# Designing a minibinder against a pentapeptide repeat protein

A tyrosine stands out from the target's surface, offering a ring to pack against and a hydroxyl for hydrogen bonds. Leucines and glycines lie nearby, with charged residues around them. The target is a pentapeptide repeat-containing protein from Bacteroidales, possibly one domain of it, and the binder is a helical protein of 65 residues. All structures and binding outcomes here are computed, and none has been measured.

Target sequence: MDNLTFDKYTFATDELSGKEFSECTFSNCNFSGMRLSGSVFMECRFENCNLSLCQVVGTGFQQVHFSDCKLSGVDFTASRDFLFSVQFSRCVIEYALFSRKKMKKSHFSDCRICECDFADCDLTEAVFSHCDLSRTAFYHTKLSKADMRTAFNFHIDPEENDLRQALFSPEGAIALLQKYKLVIG

Starting binder: MKTAKEKIEEYKEELKKAGPEPLKRFEKIFKKYEDEIKELFKRGKVDDEIIVNFIDILIKLLLRR

Co-folded model of the target and the binder:
Amino acid sequence: MDNLTFDKYTFATDELSGKEFSECTFSNCNFSGMRLSGSVFMECRFENCNLSLCQVVGTGFQQVHFSDCKLSGVDFTASRDFLFSVQFSRCVIEYALFSRKKMKKSHFSDCRICECDFADCDLTEAVFSHCDLSRTAFYHTKLSKADMRTAFNFHIDPEENDLRQALFSPEGAIALLQKYKLVIG
Amino acid sequence: MKTAKEKIEEYKEELKKAGPEPLKRFEKIFKKYEDEIKELFKRGKVDDEIIVNFIDILIKLLLRR
């Protein structure tokens, strides 16, 4: 399916499984609990959609942009690695797994990214602009040259992550030392 | 294929081995999504696979270092 717009469209539970979408826009759609297994989204946009609890086993996300979406309880580690590319704007992303994904230069802007897992991810040159990262795990994560200057509530151990040339605000740089229980005055 | 109930009981024992905090957090998160899960039941979209998938995600997060 190419260059289509689905606005407030209601899909049957398996309607999207195994289908390919190119340059499609999904607006105001409720995908919660849907099975997207084997679907491929190429250059697609999801706008004001609920994708919480959807299953993405073997799902392809190739140059996909989510804006104003809710993506709670999504296991992206089950998605295809081939050309994996996702961008998020004004999204709520909770309880999501991104472990081991290649996400160089990924852009998260104005997102709540809470209680997620980025362990072993390649986030080289990624941008977290005005993002809440409360309780999100970073472990053996490549964050070199990542822009974290406006990210907040993160807990990142600099001894366990690659932070070479990453950008932090002064307050953010101090937050990297929380494990040492410093008294700062 | 295990039911959601069977999967929950299986993981409760695993969570207890990790201490009281992981089990407590599991129950809190599940309660947070209770209404969304109920709506899926009402629409006839719920099968145990959706619930089991969500449980598997929570277990991975709660037992992570």

The binder's second and third helices lie across that tyrosine, Tyr95, and the target's Gly33, Leu53, Gly73 and Leu97. Each mutant changes the binder and is compared with the reference, the best design so far, which is initially the starting binder.

## Mutant 1

Would isoleucine in place of Glu36 and valine in place of Ile50 be expected to raise or lower binding?

Neither; binding would likely stay about the same, so the reference stands. Position 36, on helix 2, loses its salt bridge to the target's Lys70 and finds no steady partner. Val50, on helix 3, keeps the contact with target Gly33 and adds Leu53. The binder's Arg43 and Asp47 also lose polar links, so new packing may be offsetting these losses.

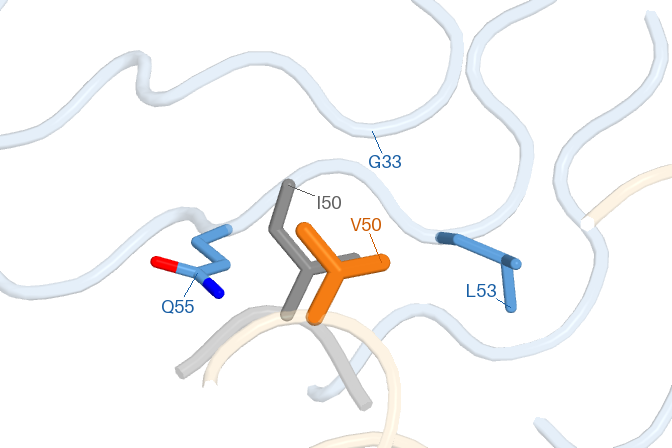
Valine in place of Ile50 near target Gly33, Leu53 and Gln55, with the old side chain gray, the new one orange and target residues blue. Throughout, dashed lines are the polar contacts of just the one model drawn; only those that persist from model to model count as bonds in the text.

## Mutant 2

How should a mutant with aspartate in place of Glu36, tyrosine in place of Asp47 and leucine in place of Glu49 rank against the reference?

Far below it in predicted binding. The model cannot place this binder reliably, so its contacts are unknown. In the reference, Glu36 pairs with the target's Lys70, while Asp47 and Glu49 both pair with its Arg35. Removing both of that arginine's acidic partners is a plausible cause.

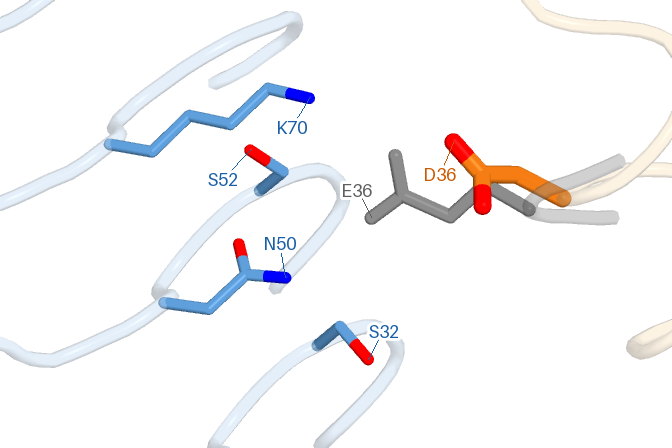
Aspartate in place of Glu36, with target Ser32, Asn50, Ser52 and Lys70.

## Mutant 3

Are phenylalanine in place of Arg43, alanine in place of Asp47 and tyrosine in place of Arg64 together affinity-enhancing, affinity-reducing or neutral?

Affinity-reducing, by prediction. Arg43's hydrogen bond to target Ser32, Asp47's salt bridge to Arg35 and Arg64's slight contact with Asp117 all go, and no replacement makes a steady contact. Mutant 1 tolerates losing the first two, but it gains packing that this mutant lacks.

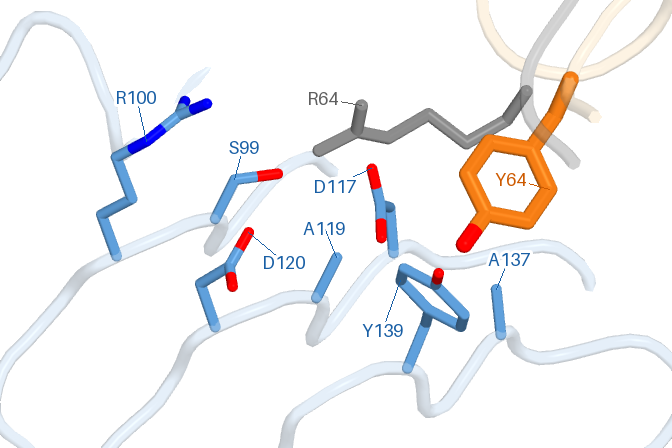
Tyrosine in place of Arg64, with target residues including Asp117, Ala137 and Tyr139.

## Mutant 4

How do glutamate in place of Lys32, phenylalanine in place of Tyr33, valine in place of Ile50 and arginine in place of Lys60 alter recognition of the target?

Predicted recognition improves, and this becomes the reference. Lys60 only grazes the target's Leu97, whereas the longer Arg60 packs on it, forms a salt bridge with Asp75 and hydrogen-bonds to Thr77. Phe33 gives up hydrogen bonds to target Ser72 and Glu94 but extends its packing from Ser72 and Tyr95 to Leu53.

Glu32 trades a salt bridge with target Glu94 for a hydrogen bond to Tyr95, and removes a positive charge near Arg112. Val50 touches the target only lightly. Arg60 looks helpful, though the four changes cannot be separated.

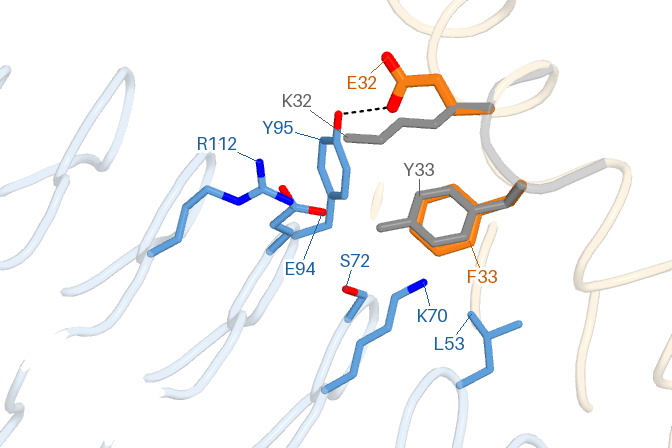
Phenylalanine in place of Tyr33 and glutamate in place of Lys32, with target residues including Leu53, Ser72, Glu94 and Tyr95.

## Mutant 5

Should methionine in place of Phe30, isoleucine in place of Leu40 and isoleucine in place of Leu61 strengthen or weaken binding?

Strengthen it, most likely, and all three carry forward. Ile40, on helix 2, retains target Ser32 and Gly33 and adds the nonpolar Leu53. Ile61 packs on target Tyr95 and Leu97 as leucine does, and position 30 has no steady contact either way. The binder's Arg43 gains a hydrogen bond to the Ser32 backbone, but several contacts made in mutant 4 lapse, so the explanation is only partial.

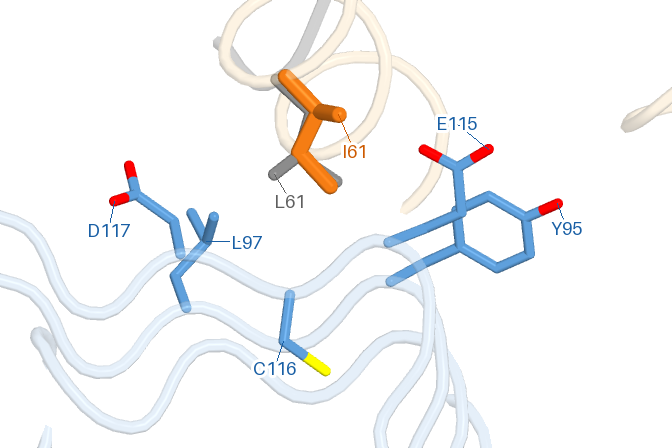
Isoleucine in place of Leu61, with target residues including Tyr95 and Leu97.

## Mutant 6

Where should isoleucine in place of Glu36, leucine in place of Lys45 and asparagine in place of Val46 put the binder relative to the reference?

Above it in predicted binding, making this the new reference. In the loop between helices 2 and 3, Lys45 merely brushes target Thr13, while Leu45 packs on Thr13, Gly33 and Met34. Ile36 exchanges polar links to target Asn50 and Lys70 for packing on Ser32 and Leu53. Asn46 loses valine's faint contact with Thr13.

A broader nonpolar patch probably explains the gain. Ile36 finds no partner in mutant 1, so its fit seems to depend on its neighbours.

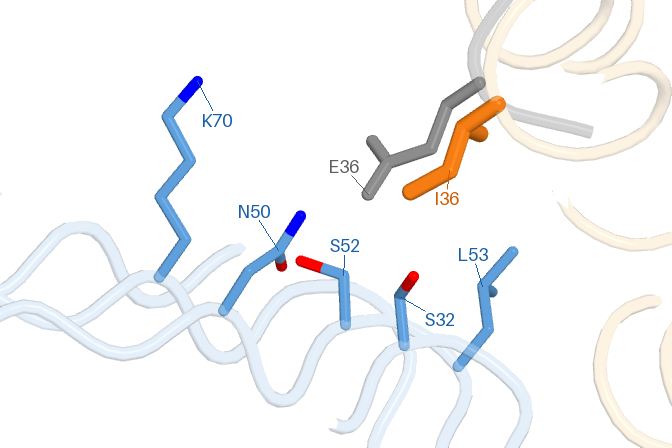
Isoleucine in place of Glu36, with target residues including Ser32, Leu53 and Lys70.

## Mutant 7

What effect on affinity is expected from threonine in place of Ile29, tyrosine in place of Glu32, methionine in place of Ile40 and alanine in place of Leu45?

A large predicted reduction. Ala45 keeps only target Thr13, Met40 loses Ser32, and the binder's Ile57 loses Gly73. Thr29 adds a hydrogen bond to its packing on target Tyr95, and Tyr32 bonds to Glu94, but these apparently cannot repay the lost packing.

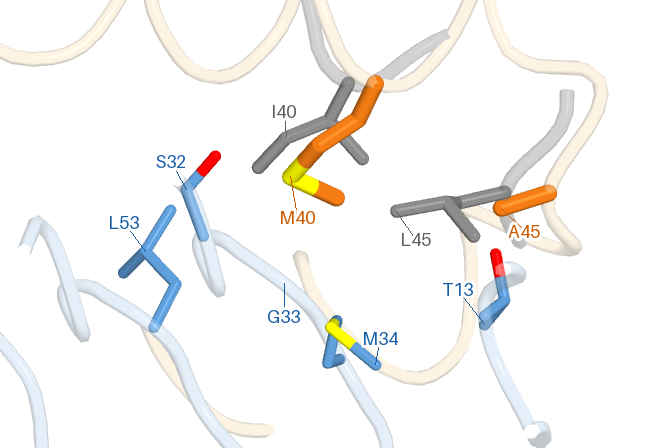
Methionine in place of Ile40 and alanine in place of Leu45, with target residues including Thr13, Gly33 and Met34.

## Mutant 8

What happens to recognition with asparagine in place of Glu39, phenylalanine in place of Leu45, isoleucine in place of Val50 and isoleucine in place of Arg64?

It is predicted to worsen. Phe45 keeps leucine's partners and adds target Ala12, and Ile50 packs as valine does. Positions 39 and 64 have at most faint contacts before and after. The binder's Ile36 loses target Leu53, perhaps through crowding, but with polar links gained elsewhere the contacts give no clear cause.

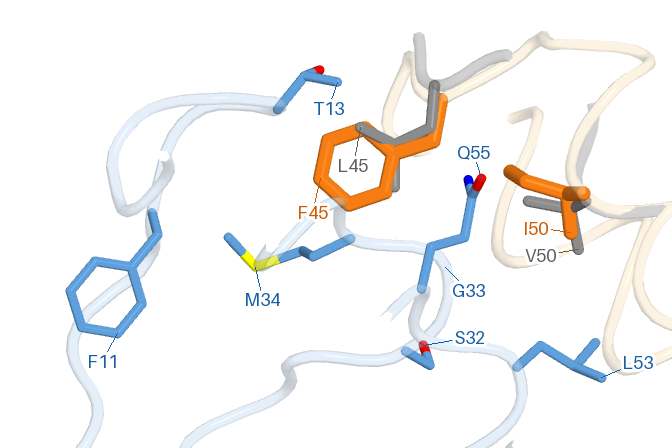
Phenylalanine in place of Leu45 and isoleucine in place of Val50, with target residues including Thr13, Gly33, Met34 and Leu53.

## Mutant 9

Would lysine in place of Phe41 and isoleucine in place of Val52 be expected to raise or lower binding?

Raise it, most likely, and this mutant becomes the reference. Neither position touches the target steadily, before or after. The one gain is distant, where the binder's Arg64 now packs on target Ala137. The effect may be indirect, perhaps through how the helices sit together.

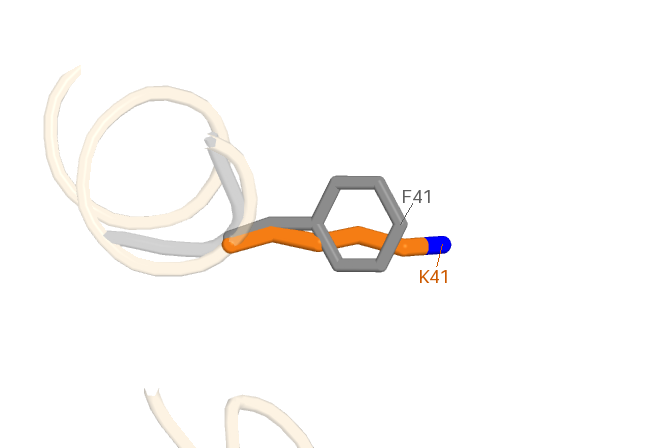
Lysine in place of Phe41, with no target residue close enough to draw.

## Mutant 10

How should glutamine in place of Arg25 with phenylalanine in place of Ile61 rank?

Below the reference in predicted binding. Gln25, on helix 2, loses the salt bridge to target Glu115 and makes no steady contact. Phe61 keeps target Tyr95 and Leu97 and spreads onto Glu115, Cys116 and Asp117, while the binder's Arg64 leaves Ala137. An aromatic ring against two acids may be poor compensation for a charge pair.

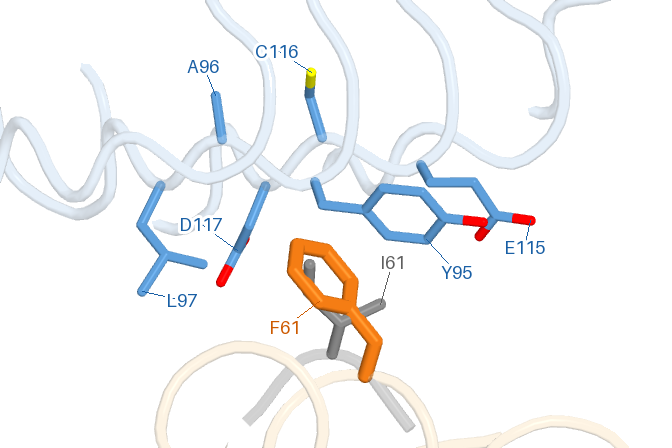
Phenylalanine in place of Ile61, with target residues including Tyr95, Leu97, Glu115 and Asp117.

## Mutant 11

Do methionine in place of Phe33 and isoleucine in place of Leu45 enhance affinity, reduce it or leave it alone?

They are predicted to be about neutral, and are not kept. Met33 holds target Leu53 and Ser72 but loses Tyr95, and Ile45 retains only Gly33. The binder's Glu39 gains a hydrogen bond to target Asn30. Both positions seem to tolerate another sizeable hydrophobic side chain.

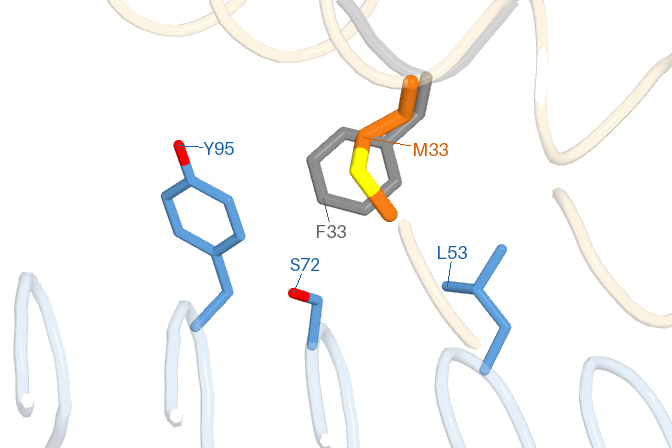
Methionine in place of Phe33, with target Leu53, Ser72 and Tyr95.

## Mutant 12

How do histidine in place of Arg25 and tyrosine in place of Gly44 alter recognition?

It worsens in the prediction. His25 offers target Glu115 a hydrogen bond instead of a salt bridge. Gly44 hardly meets the target, whereas Tyr44 packs on Thr13 and Arg35 and hydrogen-bonds to Asp14 and the Arg35 backbone. Neighbouring contacts rearrange, however: the binder's Leu45 loses target Thr13 and its Ile40 loses Ser32. A disturbed loop or the missing charge pair could be responsible.

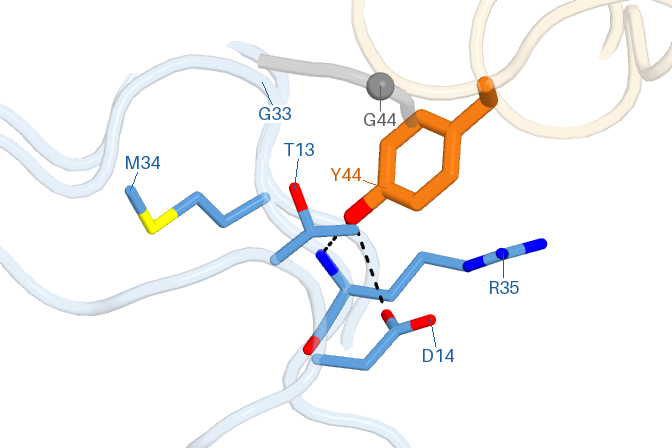
Tyrosine in place of Gly44, with the old binder laid onto the new pose and target residues including Thr13, Asp14 and Arg35.

## Mutant 13

Should alanine in place of Ile40, serine in place of Leu45 and histidine in place of Glu49 strengthen or weaken binding?

Weaken it greatly, the model suggests. Ala40 is too short to reach target Leu53, and Ser45 swaps packing on Thr13, Gly33 and Met34 for a hydrogen bond to Arg35. His49 loses glutamate's salt bridge to target Arg35 and hydrogen bond to Gln55. This end of the interface probably suffers from losing packing and charge pairing together.

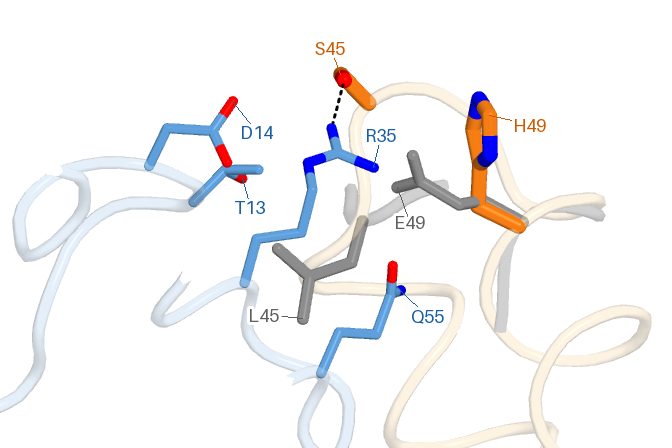
Serine in place of Leu45 and histidine in place of Glu49, with the old binder laid onto the new pose and target Thr13, Asp14, Arg35 and Gln55.

## Mutant 14

Where does a mutant with lysine in place of Val50, aspartate in place of Asn53 and glutamate in place of Arg60 rank?

Far below the reference in predicted binding. Lys50 loses target Leu53 and brings a positive charge near Arg35. Glu60 still packs on target Leu97, but loses the Asp75 salt bridge and sits near the acidic Asp117. The two repulsions likely outweigh Asp53's new hydrogen bond to target Gln55.

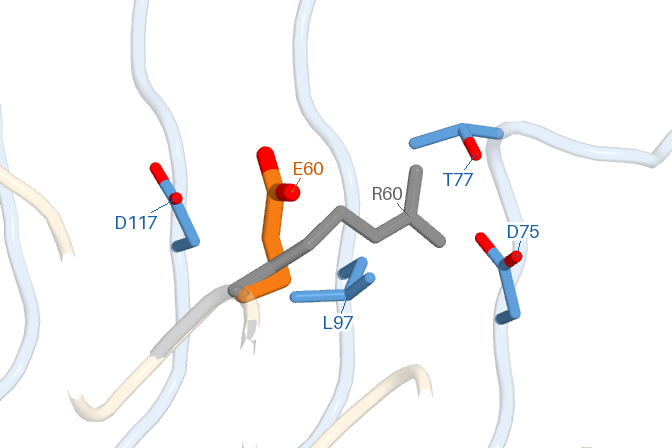
Glutamate in place of Arg60, with target Asp75, Thr77, Leu97 and Asp117.

## Mutant 15

How would you classify threonine in place of Phe33, glutamine in place of Glu49, glutamine in place of Val50 and threonine in place of Leu58?

As strongly affinity-reducing, by prediction. Thr33 keeps only target Tyr95, and Thr58 loses leucine's contact with that ring. Gln50 hydrogen-bonds to the target's Gly33 backbone but leaves Leu53, and the neutral Gln49 loses the Arg35 salt bridge, although the binder's Asp47 forms one. Polar side chains appear to suit the nonpolar centre poorly.

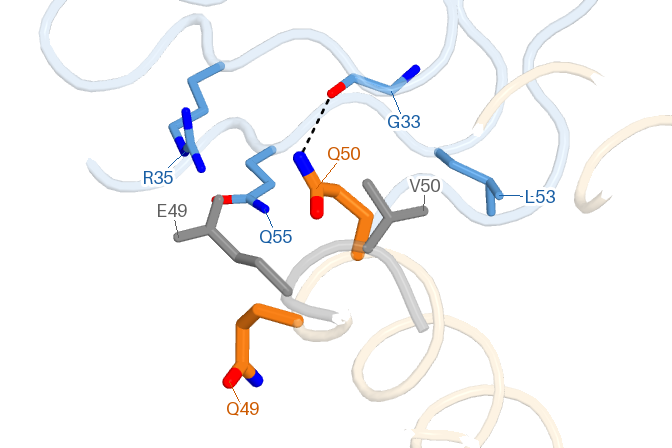
Glutamine in place of Val50 and of Glu49, with target Gly33, Arg35, Leu53 and Gln55.

## What this target wants from a binder

The best design is mutant 9, which also carries the changes of mutants 4, 5 and 6. It is predicted to bind far better than the start, with a confidently modelled interface.

Final binder: MKTAKEKIEEYKEELKKAGPEPLKRFEKIMKEFEDIIKEIKKRGLNDDEVIINFIDILIRILLRR

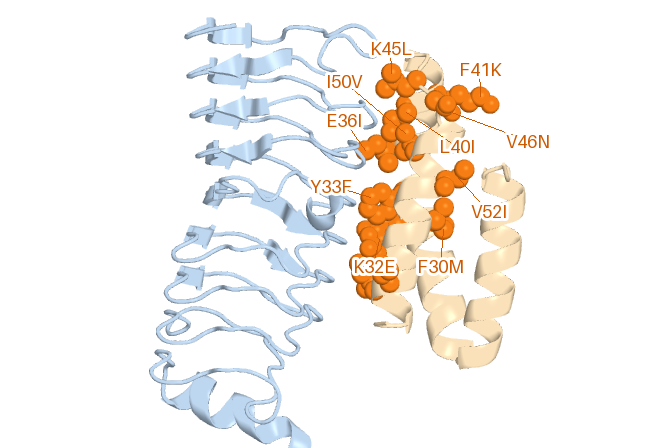
The final complex, with the target pale blue, the binder pale orange and side chains that differ from the start as orange spheres.

The predictions favor a continuous hydrophobic face. The binder's Phe33, Ile36, Ile40, Val50 and Phe54 surround target Leu53, while its Ile29, Ile57, Leu58 and Ile61 cover the Tyr95 and Leu97 region. A medium-sized aliphatic residue at binder position 45 extends this face to target Gly33.

Around it, they favor complementary charges: binder Arg25 against target Glu115, Glu49 against Arg35, and Arg60 against Asp75, with Arg43 hydrogen-bonding to Ser32.

They disfavor tiny side chains at binder positions 40 and 45, polar ones in the centre of the face, and like charges near target Arg35 or Asp117. Mutants with aromatic rings at 44, 45 or 61 add contacts yet rank lower. Because every mutant combines changes, each preference remains an inference.